The target is a DUF4440 domain-containing protein from Pseudomonadota.

Target sequence: MPSEKELTAHQSVIELHQWIEDVFTGRAGHPSTLEKLLSSFSASFSMITIKGQLIGLAEVETLFRQQSSGRPELRIEIDACETLAETAESVVCRYRETHHWQGSVQSRWSLAIIDIDNGQPVWRYLHETAIAQ

Starting minibinder sequence: SELREREQNLLSGIIATQHDIDVVEQLLAQAEARPGDPEAREDAVAYRRALRVLRDRLAELQAEYAEVKRRREAEEARNGGNQ

Computed backbone of the complex, before any changes:
């Protein structure tokens, strides 16, 4: 039986990527979606991008603001989400994240550490690894 | 064929499990580099447990993959030898 933390983390994977899609496509229509998206990350959030770059929250915020409405036909699919580890305060899960844009398809294995703070998911770490072909 | 499809599904599972092991090993190394941090020590315990499960899973997938591949190769050799 999955724990409440696990269920919260898995739901957050889905919700966060829907908000990312809404921001990049311009479908959000409201600045509150971008603010909700940014507030989901820990102040100490860091990630390894598919290009192997280590970036933090400031860089992620810049990216979301610069790319807002810049990919109107972007679609993001999430599947294969699995809990790999659960600690007292966090869930480590891995999922496949597939981007469809301009006729191209790019997939990545995404591994996240999501802290559960009073029932609220807070993203601490994300590691993306490009899936070849 | 059914054996070929099963073989490909097992191979995909092996690749995904190898990815999981690789990244969790990196997380474990990072946690172990901070031995004075109680949170890092708790994380390391969870990561070691996860790695044991993942490594057991990988071994099981590899054994099943080898068996399905042997069966598929034997079936194809028998069919080709009968023609």
């Amino acid at each position: 039986m999955p724990s409440e933390k696990e269920l919260t983390a898995h739901q957050s994977v889905i919700e966060l990527h829907q908000w990312i899609e809404d921001v990049f496509t311009g479908r959000a229509g409201h600045p509150s979606t971008l603010e909700k998206l940014l507030s989901s990350f820990s102040a100490s959030f860091s990630m390894i991008t598919i290009k192997g770059q280590l970036i933090g929250l400031a860089e992620v915020e810049t990216l979301f603001r610069q790319q807002s409405s810049g990919r109107p036909e972007l679609r993001i699919e999430i599947d294969a989400c699995e809990t790999l580890a659960e600690t007292a305060e966090s869930v480590v899960c891995r999922y496949r994240e597939t981007h469809h844009w301009q006729g191209s398809v790019q997939s990545r294995w995404s591994l996240a550490i999501i802290d559960i703070d009073n029932g609220q998911p807070v993203w601490r770490y994300l590691h993306e690894t490009a899936i070849a072909q | 064929s059914e054996l070929r499809e099963r073989e490909q599904n097992l191979l995909s599972g092996i690749i995904a499990t190898q990815h999981d092991i690789d990244v969790v090993e990196q997380l474990l190394a990072q946690a172990e580099a901070r031995p004075g941090d109680p949170e890092a020590r708790e994380d390391a315990v969870a990561y070691r447990r996860a790695l044991r499960v993942l490594r057991d899973r990988l071994a099981e997938l590899q054994a099943e993959y080898a068996e399905v591949k042997r069966r598929r190769e034997a079936e194809e050799a028998r069919n080709g030898g009968n023609q």

All structures and binding outcomes here are predictions, with no experimental measurements behind them.

## Design 1: L54I

L54I, in the binder's second helix, brings a steep decline in predicted affinity from the starting design, our first reference. Leu54 only grazes the target's Leu84, yet with isoleucine the binder cannot be placed reliably. So light a contact does not explain the loss, though a beta-branched side chain may suit the helix less well. Leu54 stays.

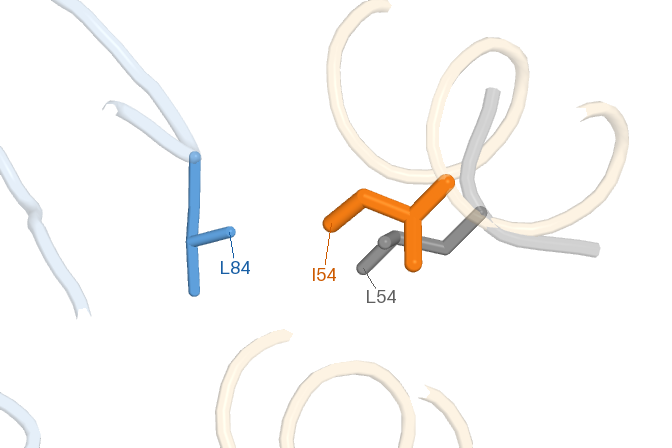
L54I beside target Leu84, with the old side chain in gray, the new one in orange and the target residue in blue. Here and below, any dashes link polar atoms that lie close in one sampled model; some don't hold up in repeat predictions, and the text doesn't count them.

## Design 2: D43L

Next is D43L, also in the second helix, and the prediction is much reduced binding. Asp43 forms a salt bridge with the target's Arg124. Leucine has a similar shape but no charge to pair with arginine, which may be why no dependable binding mode emerges. The change is dropped.

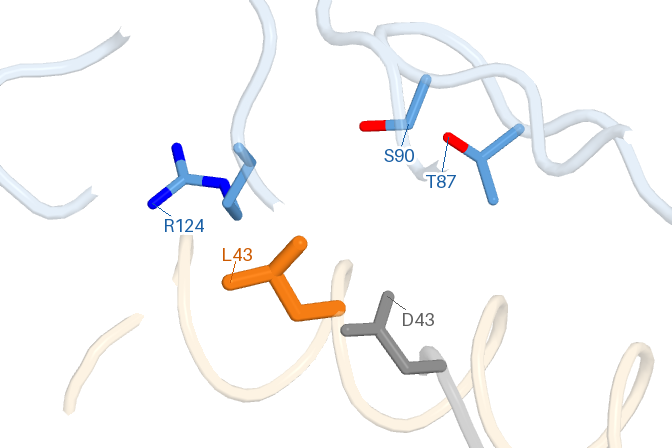
D43L with target Thr87, Ser90 and Arg124.

## Design 3: I15G

Consider I15G, in the first helix, which is predicted to improve binding. Ile15 has no lasting contact with the target, while Gly15 just brushes the target's Trp109. Elsewhere, binder Ser12 gains a hydrogen bond to target Arg96, and binder Asp20 no longer sits near the like charge of target Glu82.

Glycine usually costs helix stability, so the benefit is probably indirect: removing bulk may let this stretch settle better against the target. This design becomes the reference.

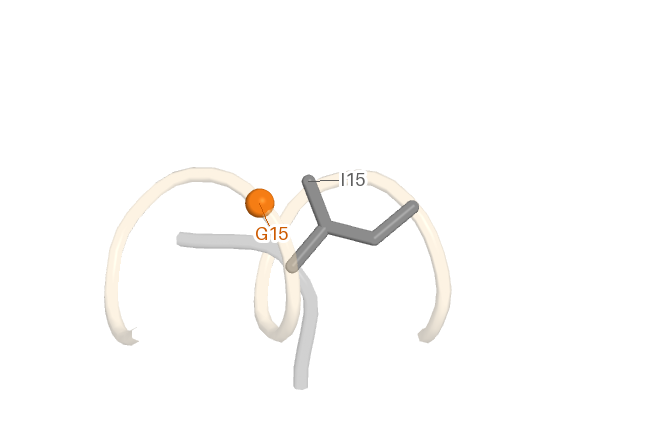
I15G, with no target residue near enough to be drawn.

## Design 4: H19D

Following H19D, in the first helix, predicted affinity decreases sharply against the reference. His19 rests on the target's Trp109 and hydrogen-bonds to its Thr129. Aspartate keeps the hydrogen bond but lies against target His127 instead, and the binder shifts.

New packing appears elsewhere, but binder Ser12 loses target Arg96 and binder Leu27 loses target Tyr125. The hydrogen bond alone seems unable to do the job of the histidine ring, and His19 is kept.

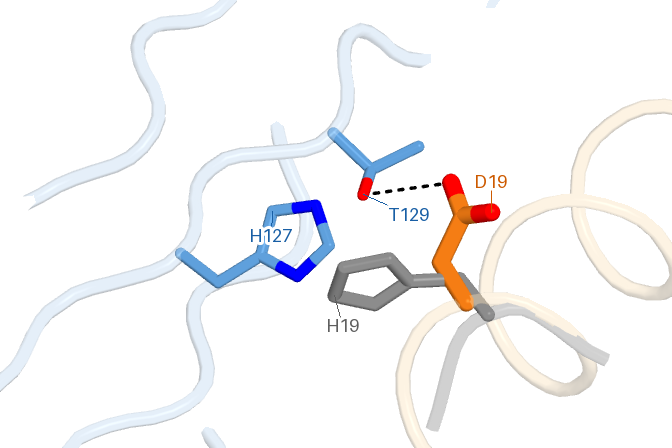
H19D with target His127 and Thr129, the old binder laid onto the new pose.

## Design 5: R57I

With R57I, in the second helix, modelled binding drops steeply. Arg57 makes a salt bridge to the target's Glu82 while lying close to its Arg94. Isoleucine removes both the attraction and the repulsion, and the binder's position becomes uncertain. The salt bridge appears to be worth more than the nearby like charge costs, and Arg57 stays.

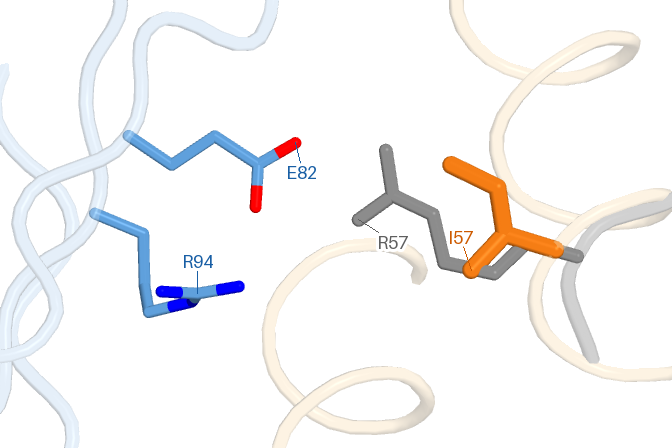
R57I laid onto the reference pose, with target Glu82 and Arg94.

## Design 6: H19R

The H19R variant, modelled with the target, is seemingly a far weaker binder. Where histidine engages target Trp109 and Thr129, arginine yields no convincing complex. Since aspartate also fares badly, the sign of the charge is unlikely to be the whole story; the site may favor a compact, largely neutral ring. The reference is unchanged.

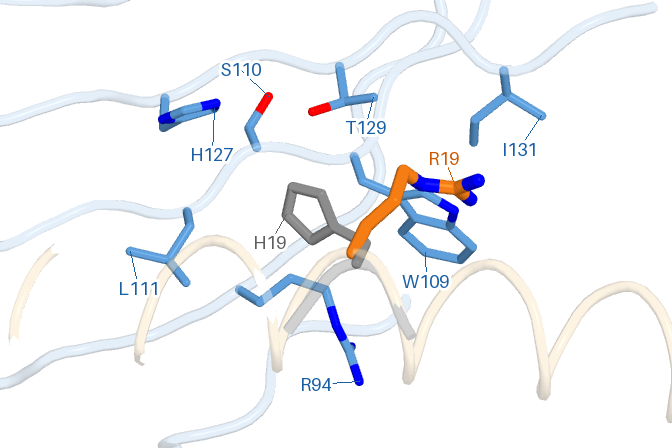
H19R laid onto the reference pose, among target residues including Arg94, Trp109, His127 and Thr129.

## Design 7: V24L

V24L, in the first helix, gives an improvement in predicted affinity over the reference. Val24 hardly reaches the target's Leu84 and Leu111, whereas the longer leucine packs against Leu84. Binder Glu39 also picks up a salt bridge to target Arg124.

Leucine plausibly fills this hydrophobic space better, and it is generally more at home in a helix than valine. The design, carrying both I15G and V24L, becomes the reference.

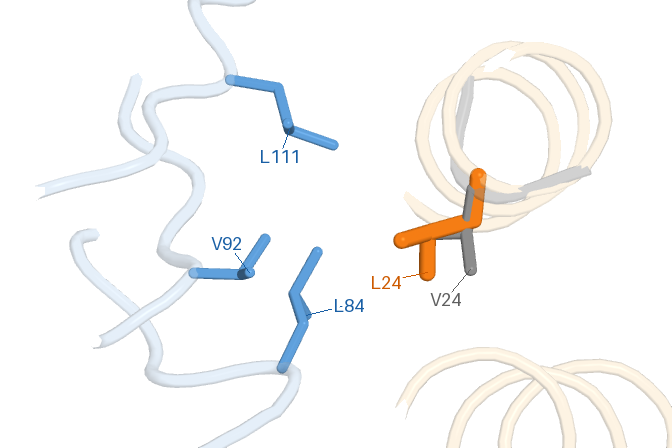
V24L with target Leu84, Val92 and Leu111.

## Design 8: V23N

For V23N, one position earlier, the prediction is greatly reduced binding. Val23 nestles against the target's Leu111 and His127, but with asparagine the binder finds no well-defined placement. Burying a polar amide against a leucine probably costs hydrogen bonds to water without replacing them. Val23 is retained.

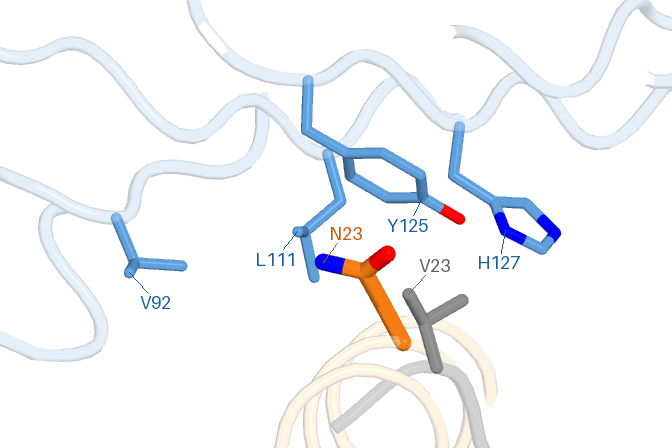
V23N laid onto the reference pose, with target Val92, Leu111, Tyr125 and His127.

## Design 9: D43E

Consider D43E, which is expected to leave binding about where it is. Glutamate preserves the salt bridge to the target's Arg124. Binder Tyr47 gains packing on target Ala85, while binder Glu39 loses its own bridge to Arg124. Read alongside D43L, this suggests that negative charge matters more here than exact length. The reference keeps Asp43.

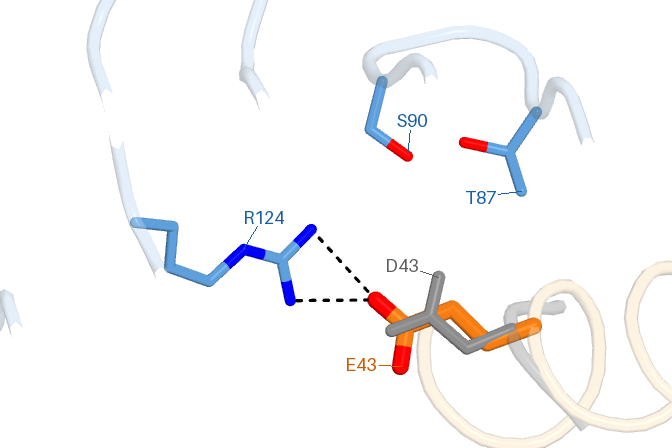
D43E with target Thr87, Ser90 and Arg124.

## Design 10: Q26N

After Q26N, in the first helix, predicted affinity is roughly maintained. Gln26 only skims the target's His127, and the shorter asparagine makes no persistent contact. That glancing touch apparently contributes little. The change is not carried forward.

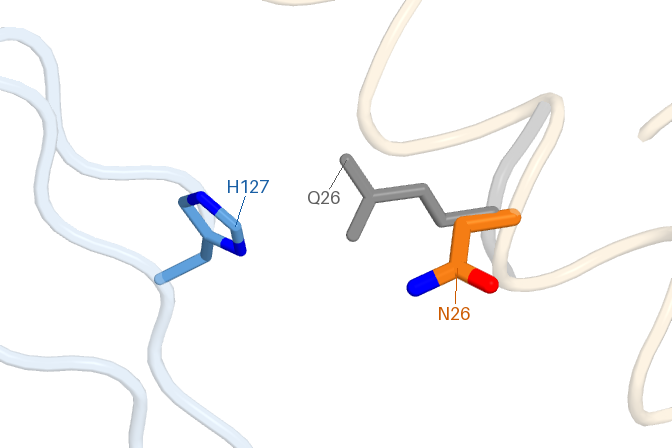
Q26N near target His127.

## Design 11: D20E

With D20E, in the first helix, modelled binding falls sharply. Asp20 packs against the target's Leu84 and Arg94 and forms a salt bridge with the latter. Glutamate keeps all of this and also reaches target Leu111, but the binder moves. Despite some new packing, its His19 loses target Trp109 and Thr129, and its Ser12 loses target Arg96.

The extra methylene tolerated at position 43 seems here to push neighboring contacts out of register, so even a conservative change can be costly. Asp20 stays.

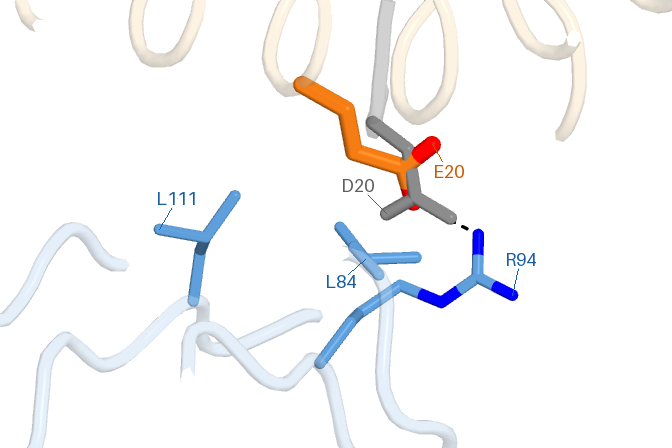
D20E with target Leu84, Arg94 and Leu111.

## Design 12: S12V

Modelled in the complex, the S12V variant seems to bind about as well as the reference. In the first helix, Ser12 hydrogen-bonds to the target's Arg96; valine gives that up and leans on the target's Trp109. A polar contact appears to be traded for a nonpolar one of similar worth. The reference keeps serine.

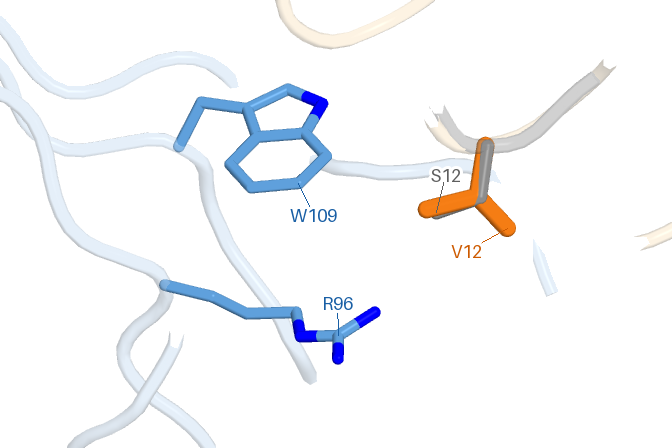
S12V with target Arg96 and Trp109.

## Design 13: R57N

R57N brings a large decline in predicted affinity. The salt bridge from Arg57 to the target's Glu82 disappears, and the short, neutral asparagine holds no stable contact with the target. With both a polar and a hydrophobic replacement faring poorly, the position probably depends on arginine's charge and reach. The change is dropped.

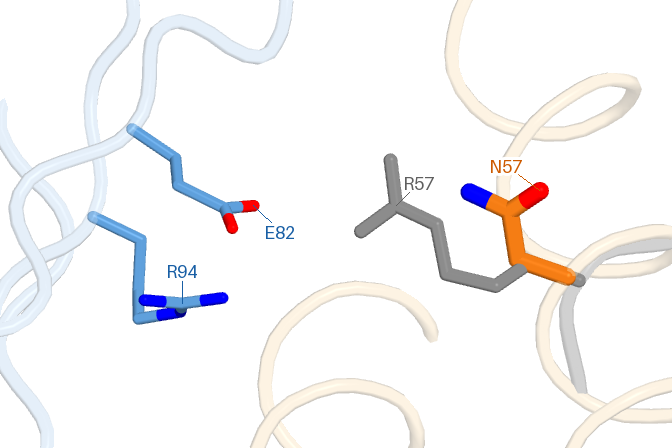
R57N with target Glu82 and Arg94.

## Design 14: L24Y

Next is L24Y, for which the prediction is much weaker binding. Leu24 sits against the target's Leu84, while the tyrosine variant has no trustworthy docked arrangement. Taken together, the residues tried here suggest a size window: valine is a little short, leucine fits, and tyrosine's rigid, polar-tipped ring is too much. Leu24 remains.

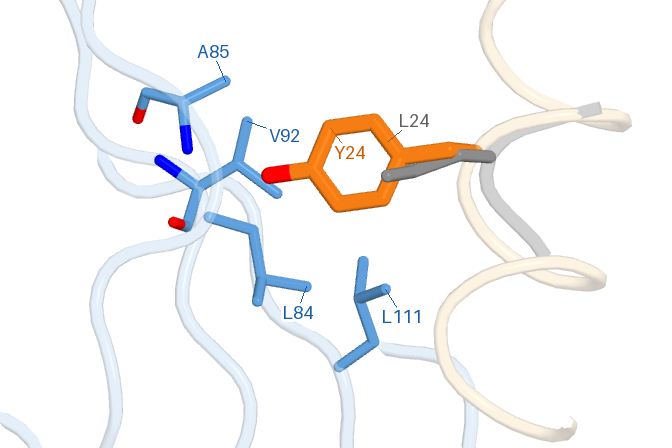
L24Y laid onto the reference pose, with target Leu84, Ala85, Val92 and Leu111.

## Design 15: A16D

Consider A16D, in the first helix, which is predicted to worsen binding greatly. The methyl group of Ala16 lies against the target's Trp109, and with aspartate the complex is no longer predicted with confidence. A larger, charged group is likely hard to accommodate so close to the indole ring. Ala16 is kept.

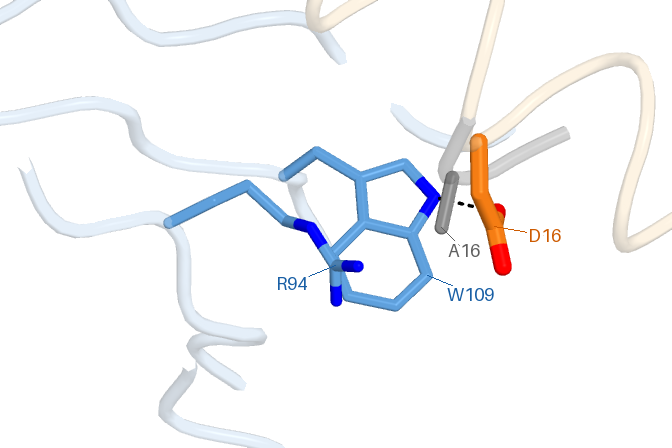
A16D with target Arg94 and Trp109.

## Design 16: H19E

Following H19E, computed affinity decreases steeply. Glutamate loses histidine's contacts with target Trp109 and Thr129 and makes only faint contact with target His127. The binder shifts, and its Ser12, Glu39 and Glu42 lose contacts with the target's Arg96, Arg124 and Thr87, respectively. As with aspartate and arginine, a charged side chain seems a poor substitute for the ring. The reference stands.

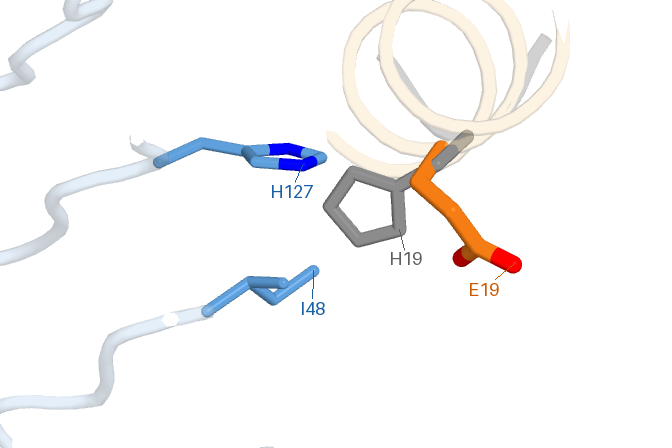
H19E with target Ile48 and His127, the old binder laid onto the new pose.

## The resulting design

The best of the series is design 7, which carries I15G and V24L. It is predicted to bind far better than the starting design, and its interface is modelled with confidence.

Final sequence: SELREREQNLLSGIGATQHDIDVLEQLLAQAEARPGDPEAREDAVAYRRALRVLRDRLAELQAEYAEVKRRREAEEARNGGNQ

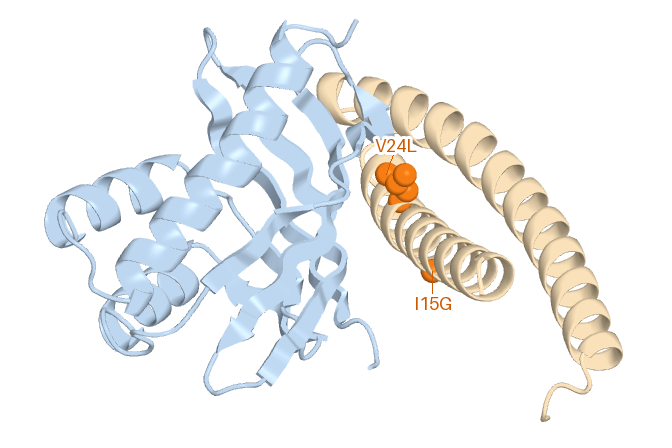
The whole final complex, with the target in pale blue, the binder in pale orange and the side chains that differ from the start as orange spheres.

## What this target wants

The predictions favor a first helix that lays closely fitted nonpolar side chains on the target's strands: binder Ala16 on Trp109, Val23 on Leu111 and His127, and Leu24 on Leu84. Binder Leu27 extends this patch to target Ile113 and Tyr125, though no change tests it. Within the same helix, they favor histidine at 19 for target Trp109 and Thr129, the short acid aspartate at 20 for target Arg94, and glycine over isoleucine at 15.

On the second helix, the predictions favor complementary charges: either acid at 43 for target Arg124, and arginine at 57 for target Glu82. Leucine is preferred to isoleucine at 54, for reasons the contacts leave open. Binder positions 12 and 26 look more forgiving, on the evidence of one change each.

The predictions argue against neutralizing positions 43 or 57, putting polar or charged groups at 16 or 23, replacing His19 with a charged residue, lengthening Asp20, or crowding position 24 with a ring as large as tyrosine's.